# Engineering a nanobody against UPF0235 protein E6J61_01705

The target is UPF0235 protein E6J61_01705 from a Deltaproteobacteria bacterium.

Target sequence: MGNDLELRIRAQPGARQTEVNGLHGELLKIRVRARAIEGAANEALLEFLADELQVPRGRCELVSGEKHREKRILVREAPRAHCESVLARWAAQGRTSS

Starting nanobody: QVQLQESGGGLVQAGGSLRLSCAASGSDISYYNVDWDRQAPGKQRELVATITYDGNTNYADSVKGRFTISRDNAKNTVYLQMNSLKPEDTAVYYCNAGLPLWGGPGSKYWGQGTQVTVSS

Here is the predicted structure of the unmutated complex.
């Protein structure tokens, strides 16, 4: 059962609140409420994604991009039904035309 | 959960055209990447055409210039327009859908298939 998500993230630090800015191609753009693009921003991002996807924080792993805006995050054993609805919402946010 | 139903297959003479439909229910297909695959008797299933949720298309070399994949979101349907058909296009054609970023076995929804037969 392959229920793992691999997220390619473009993170933008310094936002007033953490929020998804859309899925463009396979790149998930997220504004992060944190002062920098490492350390605290990474933890805030992982916690935000775990909450959005309704998975334990320990199932979210930063695979690459610790000090870069472009990050790869693996989410293990993501709940299928809920995560499909979240991904559909993120894809809708990425559209430029109706 | 999305369910997919193919239609539009049949018998056609070489040089002819068919349009396959992949009608989706249970979910909005516009959020999915959709592929058409085909499988001829005794052969491995092969990818024929892809349309991503954001509109990018790609085709197998064997069908480029002859087949066109498209999507009508208002009808929740993906199409495969097949022109200049050849006997080697004879196969069962399957549509399948997957959400972007979702990986691994069982990540896609499949239709039951529609037969296309091209006579010489």
């Amino acid at each position: 059962m392959g229920n793992d998500l691999e997220l390619r993230i473009r993170a933008q630090p310094g936002a007033r609140q953490t929020e998804v800015n859309g899925l463009h191609g396979e790149l998930l753009k997220i504004r992060v409420r944190a002062r920098a693009i490492e350390g605290a921003a990474n933890e805030a991002l992982l916690e935000f994604l775990a909450d959005e996807l309704q998975v334990p924080r320990g199932r979210c792993e930063l695979v690459s991009g610790e000090k870069h805006r472009e990050k790869r995050i693996l989410v293990r054993e993501a709940p299928r039904a809920h995560c499909e609805s979240v991904l559909a919402r993120w894809a809708a946010q990425g559209r430029t035309s109706s | 959960q999305v369910q997919l139903q193919e239609s539009g297959g049949g018998l056609v003479q070489a040089g002819g055209s068919l349009r396959l439909s992949c009608a989706a229910s249970g979910s909005d297909i516009s959020y999915y990447n959709v592929d058409w695959d085909r499988q001829a008797p005794g052969k491995q299933r092969e990818l024929v055409a892809t349309i991503t949720y954001d509109g990018n298309t790609n085709y197998a070399d064997s069908v480029k210039g002859r087949f066109t994949i498209s999507r009508d979101n208002a009808k929740n349907t993906v199409y495969l327009q097949m022109n200049s058909l050849k006997p080697e296009d004879t196969a069962v054609y399957y549509c399948n859908a997957g959400l972007p970023l979702w990986g691994g076995p069982g990540s896609k929804y499949w239709g039951q298939g529609t037969q296309v037969t091209v006579s010489s």

All structures and binding changes here are a computer model's predictions for each variant's interface, not measurements.

## Mutant 1: p.Gly106Pro

Each mutant is built on the template, the best design so far. The first template is the starting nanobody, which the model cannot place reliably on the target, so its contacts are unknown. Replacing Gly106 in its CDR3 loop with proline is expected to hurt binding. The placement stays uncertain, and although proline restricts the backbone, no contact explains the loss.

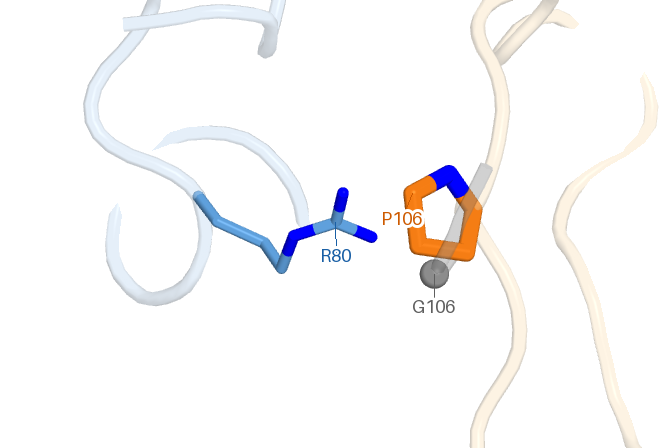
The p.Gly106Pro swap near target Arg80, with the old residue in gray, the new one in orange and target residues in blue. Dashes in these pictures mark polar contacts in a single prediction; a bond that most other predictions lack is treated as absent in the text.

## Mutant 2: p.Ser30Trp

Small, polar Ser30 in CDR1, with no known partner, becomes a bulky tryptophan. Predicted binding stays about the same, and the swap is dropped. The added aromatic surface does not settle the nanobody into a dependable pose.

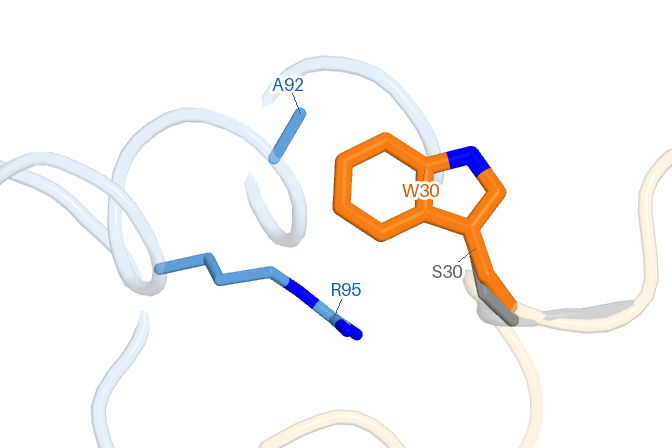
The p.Ser30Trp swap with target Ala92 and Arg95.

## Mutant 3: p.Tyr53Asp

In CDR2, Tyr53, also without assigned contacts, trades its ring for a short acidic side chain. The change is expected to hurt. Neither version docks convincingly, so the structural cause remains open.

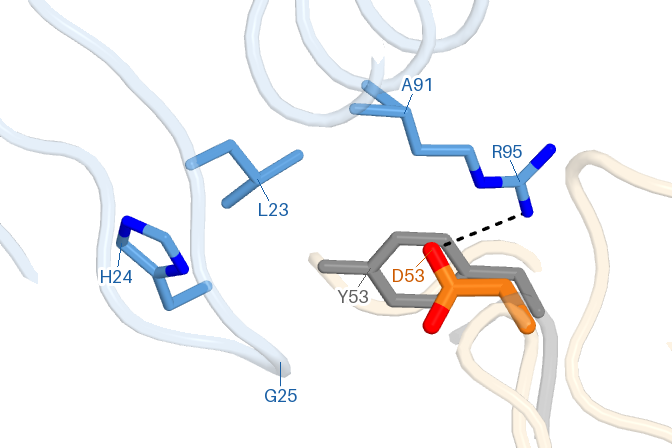
The p.Tyr53Asp swap among target Leu23, Gly25, Ala91 and Arg95.

## Mutant 4: p.Trp102Lys

Lysine replaces Trp102, a CDR3 residue whose partners are unknown. The model expects this to hurt binding and again finds no reliable pose. The position may prefer a nonpolar side chain to a charged one, though there are no contacts to confirm it.

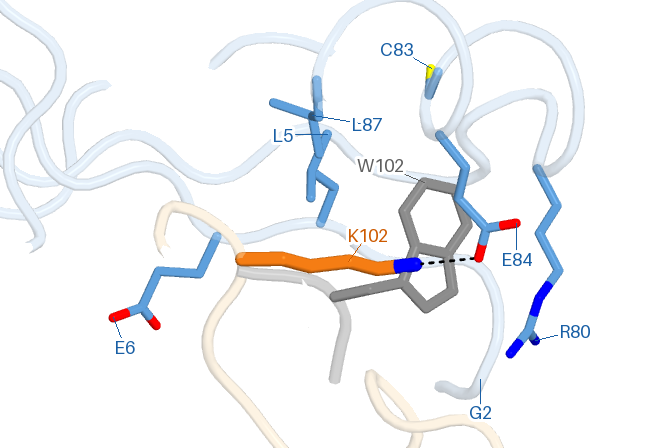
The p.Trp102Lys swap with target Leu5, Glu6, Arg80, Glu84 and Leu87.

## Mutant 5: p.Tyr31Asn/p.Trp102Val

Two aromatic residues without defined contacts shrink together: Tyr31 in CDR1 to asparagine, and Trp102 in CDR3 to valine. The pair is expected to help, and this mutant becomes the template.

A credible pose now emerges. Binder Asn31 hydrogen-bonds to target Arg95, while binder Val102 rests against target Leu5 and Leu87. An amide can accept a hydrogen bond from arginine, and a compact hydrocarbon suits a leucine patch. Either swap, or both, could account for the gain.

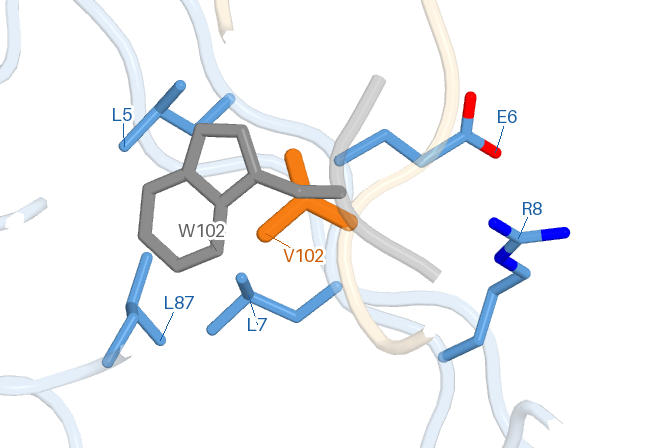
An overlay of p.Trp102Val with target Leu5, Leu7 and Leu87.

## Mutant 6: p.Val102Glu/p.Pro105Phe

In CDR3, glutamate replaces Val102, which touches target Leu5 and Leu87, and phenylalanine replaces Pro105, which grazes target Met1 and Asp4. Together they are expected to hurt. The pose becomes uncertain. Burying a carboxylate against leucines is probably costly, but losing proline's rigidity may matter too.

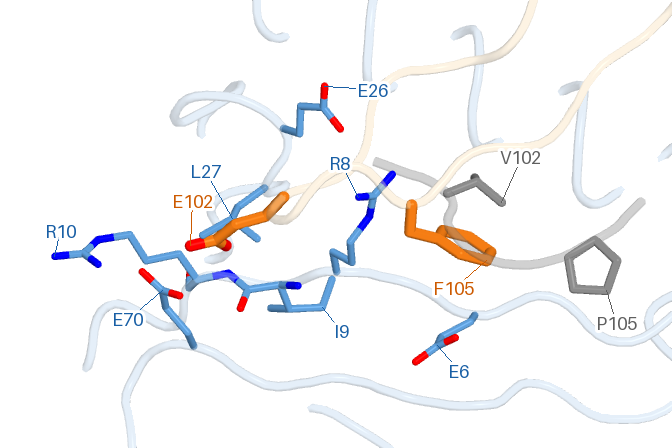
An overlay of p.Val102Glu/p.Pro105Phe with target Glu6, Arg8, Arg10 and Glu26.

## Mutant 7: p.Leu99Ile

Leu99 in CDR3 lies against target Leu87 and Ala88. Exchanging it for its isomer, isoleucine, is expected to hurt binding, and the model no longer places the nanobody with confidence. Both residues are hydrophobic, so shape is the likelier issue: isoleucine branches closer to the backbone and may fit the target helix less well.

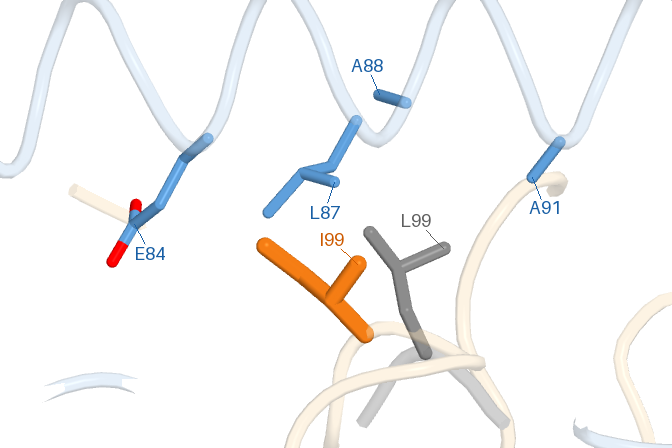
The p.Leu99Ile swap beside target Glu84, Leu87, Ala88 and Ala91.

## Mutant 8: p.Asn31Asp

Binder Asn31, hydrogen-bonded to target Arg95, becomes aspartate, similar in shape but negatively charged. This swap is expected to hurt. A salt bridge might seem likely, yet no trustworthy pose results. The neutral amide may be easier to shield from water at this site.

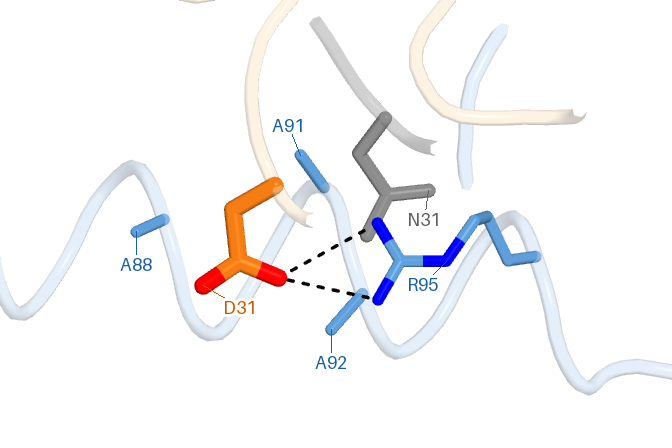
The p.Asn31Asp swap with target Ala88, Ala91, Ala92 and Arg95.

## Mutant 9: p.Leu99Pro/p.Val102Trp

Proline replaces binder Leu99, which contacts target Leu87 and Ala88, while binder Val102, against target Leu5 and Leu87, reverts to tryptophan. The combination is expected to hurt, and the docking is unresolved. Proline may distort CDR3 and tryptophan may crowd the leucines, but their effects cannot be separated here.

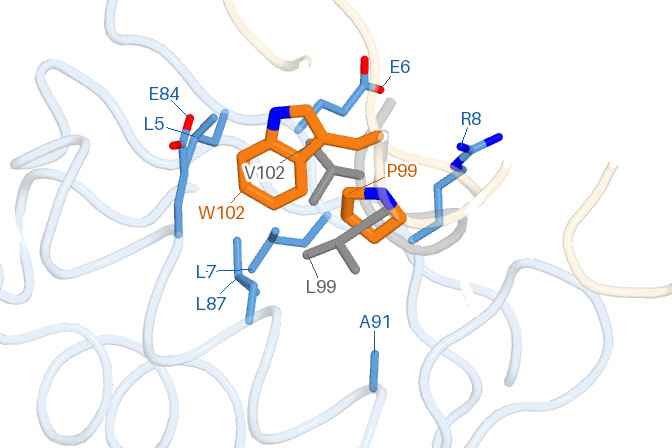
An overlay of p.Leu99Pro/p.Val102Trp with target Leu5, Leu7, Glu84 and Leu87.

## Mutant 10: p.Ser107Trp

Ser107 in CDR3 only brushes target Arg80. Enlarging it to tryptophan is expected to hurt binding. The mutant has no dependable pose, perhaps because the loop cannot accommodate so large a ring. A light contact need not mean there is room to fill.

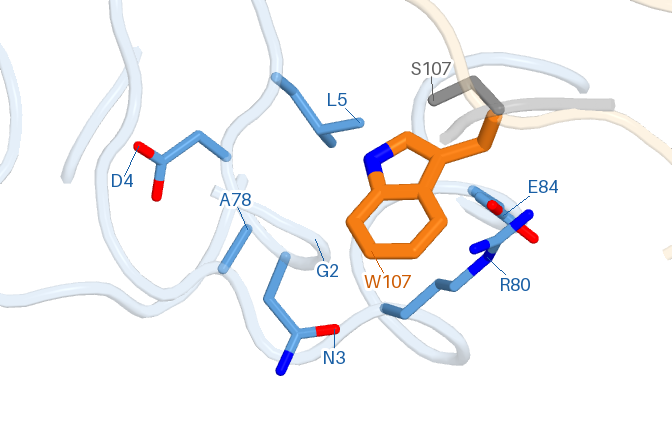
An overlay of p.Ser107Trp with target Asp4, Leu5, Arg80 and Glu84.

## Mutant 11: p.Asn33Tyr

Tyrosine takes the place of Asn33, a CDR1 residue that hydrogen-bonds to target Glu26. The model expects the swap to hurt and loses confidence in the placement. Tyrosine can also donate a hydrogen bond, but its hydroxyl probably sits too far out to stand in for the short amide.

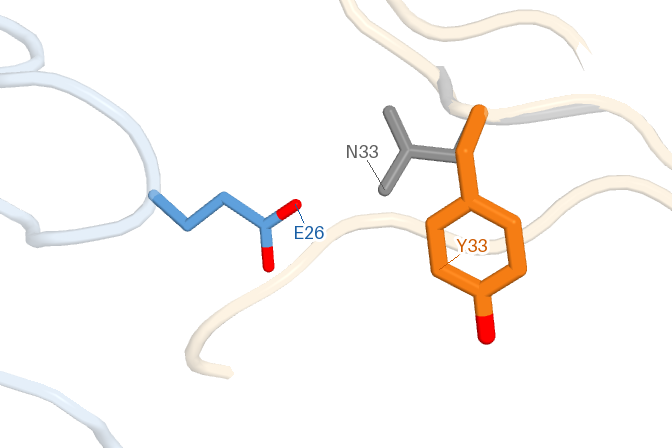
An overlay of p.Asn33Tyr with target Glu26.

## Mutant 12: p.Asn31Ile

Binder Asn31, the partner of target Arg95, changes to nonpolar isoleucine. This is expected to hurt, and no clear pose remains. Isoleucine's side chain cannot form hydrogen bonds. Taken with the aspartate result, this suggests that the position favors a polar but uncharged group.

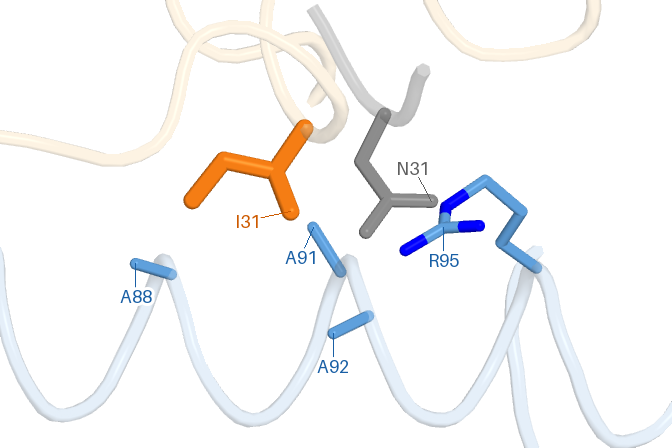
The p.Asn31Ile swap near target Ala88, Ala91, Ala92 and Arg95.

## Mutant 13: p.Asn31Leu/p.Tyr53Thr

Leucine replaces binder Asn31, which bonds to target Arg95. Threonine replaces binder Tyr53, which leans on target Leu23 and Arg95 and hydrogen-bonds to the backbone of target Gly25. The two swaps are expected to hurt. The complex is poorly defined, plausibly because leucine lacks the amide and threonine lacks tyrosine's reach, although neither can be blamed alone.

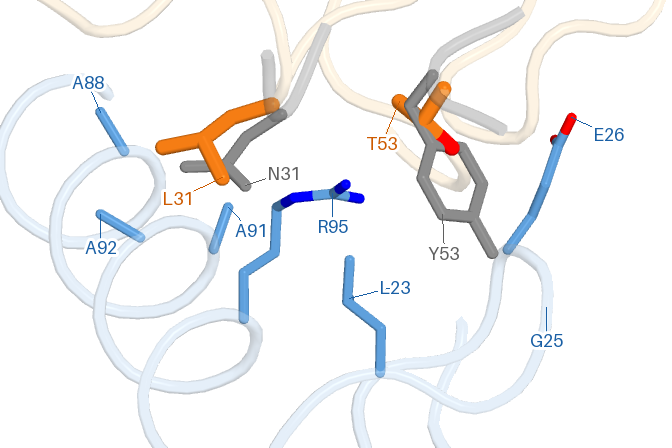
An overlay of p.Asn31Leu/p.Tyr53Thr with target Leu23, Gly25, Ala91 and Arg95.

## Mutant 14: p.Tyr53Gln

Binder Tyr53, in contact with target Leu23, Gly25 and Arg95, becomes a flexible, polar glutamine. The swap is expected to help and joins the template.

The nanobody shifts. Its Gln53 rests on target Ala88 and hydrogen-bonds to that residue's backbone and to target Arg95. Binder Asn31 and Tyr32 now meet target Glu84, with Tyr32 adding a hydrogen bond. In exchange, binder Leu99 leaves target Ala88, and binder Gly106 and Tyr109 lose their hydrogen bonds to target Arg80 and Glu84, respectively. The benefit may therefore belong to the whole rearrangement.

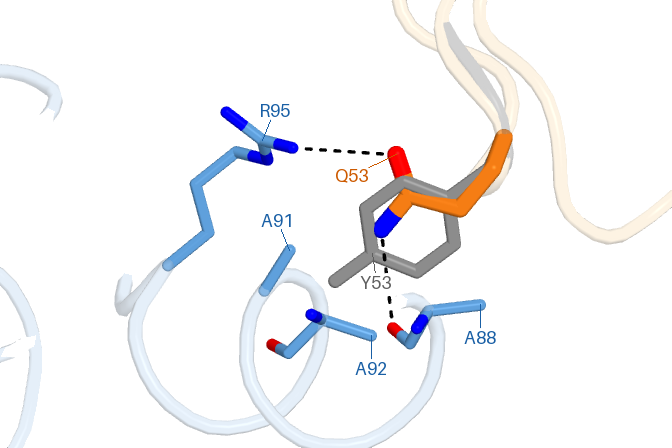
An overlay of p.Tyr53Gln with target Ala88, Ala91, Ala92 and Arg95.

## Mutant 15: p.Asn56Tyr/p.Leu99His

Asn56 in CDR2, just within reach of target Arg95, becomes tyrosine. Binder Leu99, now against target Glu84, becomes histidine. This pair is expected to hurt severely, and the pose is no longer reliable. A polar ring at position 99 may suit the helix poorly, consistent with the other mutants that lose this leucine, but the added bulk at 56 could contribute.

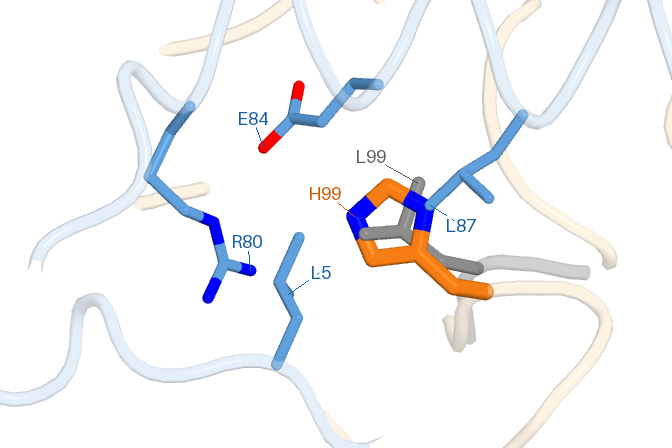
An overlay of p.Leu99His with target Leu5, Arg80, Glu84 and Leu87.

## Mutant 16: p.Leu101Met

Leu101 in CDR3 sits among target Leu28, Leu87 and Ala91. Replacing it with the longer, unbranched methionine is expected to help, and the swap is carried forward.

Binder Met101 keeps those partners, adds target Leu23 and Trp90, and forms a backbone-to-backbone hydrogen bond with target Arg8. Its flexibility probably lets it fill this hydrophobic site more fully. The pose moves again: binder Asn33 bonds to target Glu26, and binder Leu99 and Pro100 meet target Ala88 and Leu23, respectively. Meanwhile, binder Asn31 leaves target Glu84, and binder Gln53 loses its hold on target Ala88.

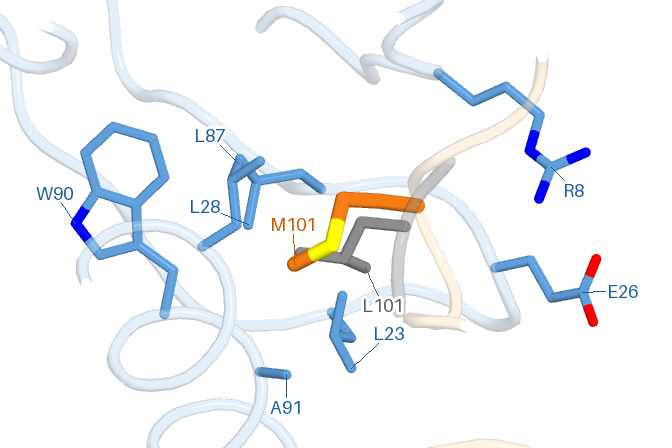
The p.Leu101Met swap among target Arg8, Leu23, Leu28, Leu87, Trp90 and Ala91.

## Mutant 17: p.Gln53Glu/p.Gly103Thr

Glutamate replaces binder Gln53, which now only skims target Leu23, Ala91 and Arg95. Threonine replaces Gly103 in CDR3, whose backbone hydrogen-bonds to that of target Glu6. The pair is expected to make little difference, so the template stands.

Binder Glu53 touches target Leu23 and forms a salt bridge with target Arg95. Binder Thr103 keeps the backbone bond and contacts target Arg8. The cost of stripping water from these groups may offset the new contacts, or the swaps may cancel each other.

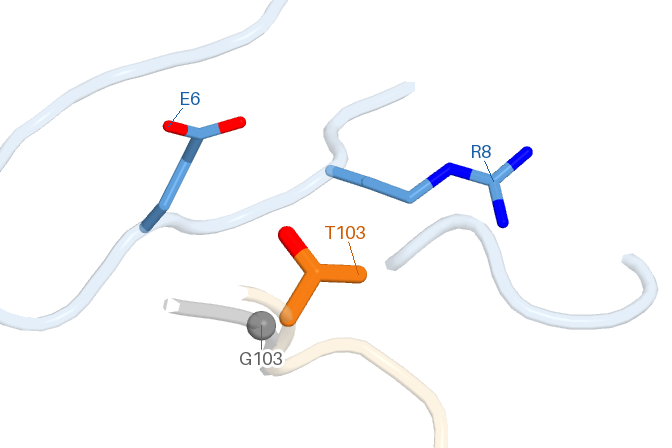
The p.Gly103Thr swap with target Glu6 and Arg8.

## Mutant 18: p.Ser30Met

Binder Ser30 hydrogen-bonds to target Arg95 through both its backbone and its side chain. With methionine there, expected binding is essentially unchanged, and the swap is not kept. Met30 lies along the same arginine, apparently trading hydrogen bonds for packing of similar value.

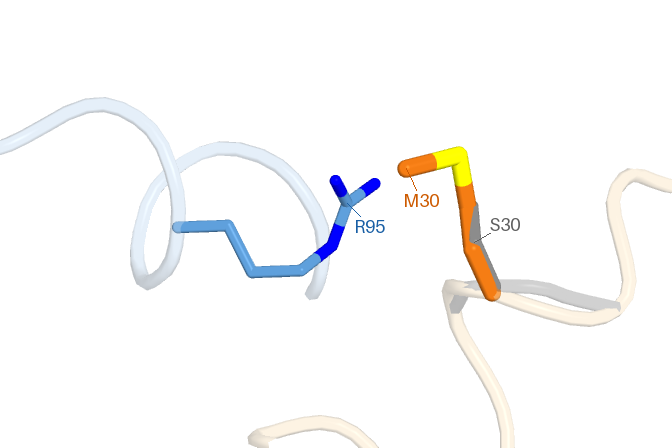
The p.Ser30Met swap beside target Arg95.

## Mutant 19: p.Gln53Tyr

Binder Gln53, in light contact with target Leu23, Ala91 and Arg95, reverts to tyrosine. The reversion is expected to help and enters the template.

Tyr53 rests on target Leu23 and Gly25 and hydrogen-bonds to the Gly25 backbone. Binder Asn31 also gains contact with target Ala91, and binder Met101 with target Leu27. Glutamine is thus favored alongside Leu101, but tyrosine alongside Met101. The likely reason is that the shift accompanying methionine leaves glutamine without firm partners, whereas tyrosine can reach the target's Gly25 loop.

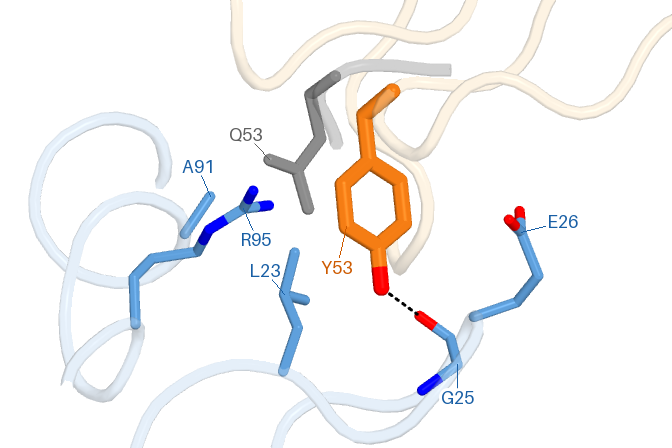
The p.Gln53Tyr swap with target Leu23, Gly25, Glu26, Ala91 and Arg95.

## What the target wants from a binder

The best design is mutant 19, which differs from the start by p.Tyr31Asn/p.Leu101Met/p.Trp102Val. It is predicted to bind far better than the starting nanobody, with moderate confidence in the modelled interface.

Final sequence: QVQLQESGGGLVQAGGSLRLSCAASGSDISNYNVDWDRQAPGKQRELVATITYDGNTNYADSVKGRFTISRDNAKNTVYLQMNSLKPEDTAVYYCNAGLPMVGGPGSKYWGQGTQVTVSS

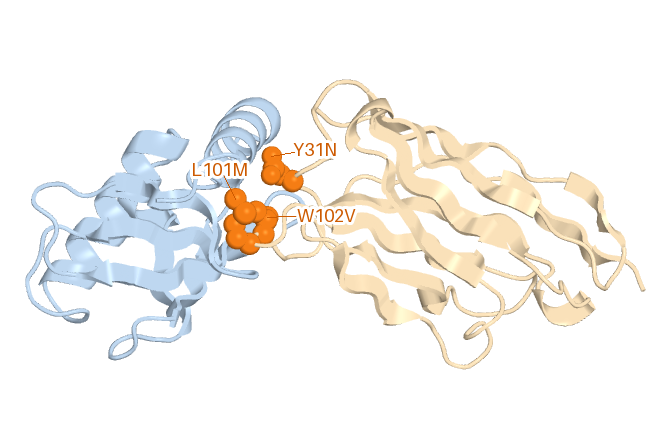
The final complex, with the target in pale blue, the binder in pale orange and side chains that differ from the start as orange spheres.

The predictions favor a nonpolar CDR3 segment of the appropriate shape. Binder Leu99 covers target Leu87 and Ala88, and binder Pro100 meets target Leu23 and Glu26. Flexible Met101 reaches target Leu23, Leu27, Leu28, Leu87 and Ala91, while compact Val102 sits on target Leu5 and Leu7. Hydrogen bonds surround this core. The backbones of binder Pro100 and Met101 bond to target Arg8, and those of binder Gly103 and Gly106 to target Glu6 and Arg80, respectively. Binder Tyr109 bonds to target Glu84.

In CDR1, the predictions favor small, neutral amides: Asn31 against target Ala91 and Ala92, and Asn33 bonded to target Glu26. In CDR2, they favor Tyr53 against target Leu23 and Gly25, provided Met101 is present.

They weigh against replacing binder Leu99, even with isoleucine, and against charge at 102, acidic or aliphatic residues at 31, large rings at 33 or 107, and proline at 106, although some of this evidence comes from paired swaps. Extra bulk at binder position 30 brings no expected benefit.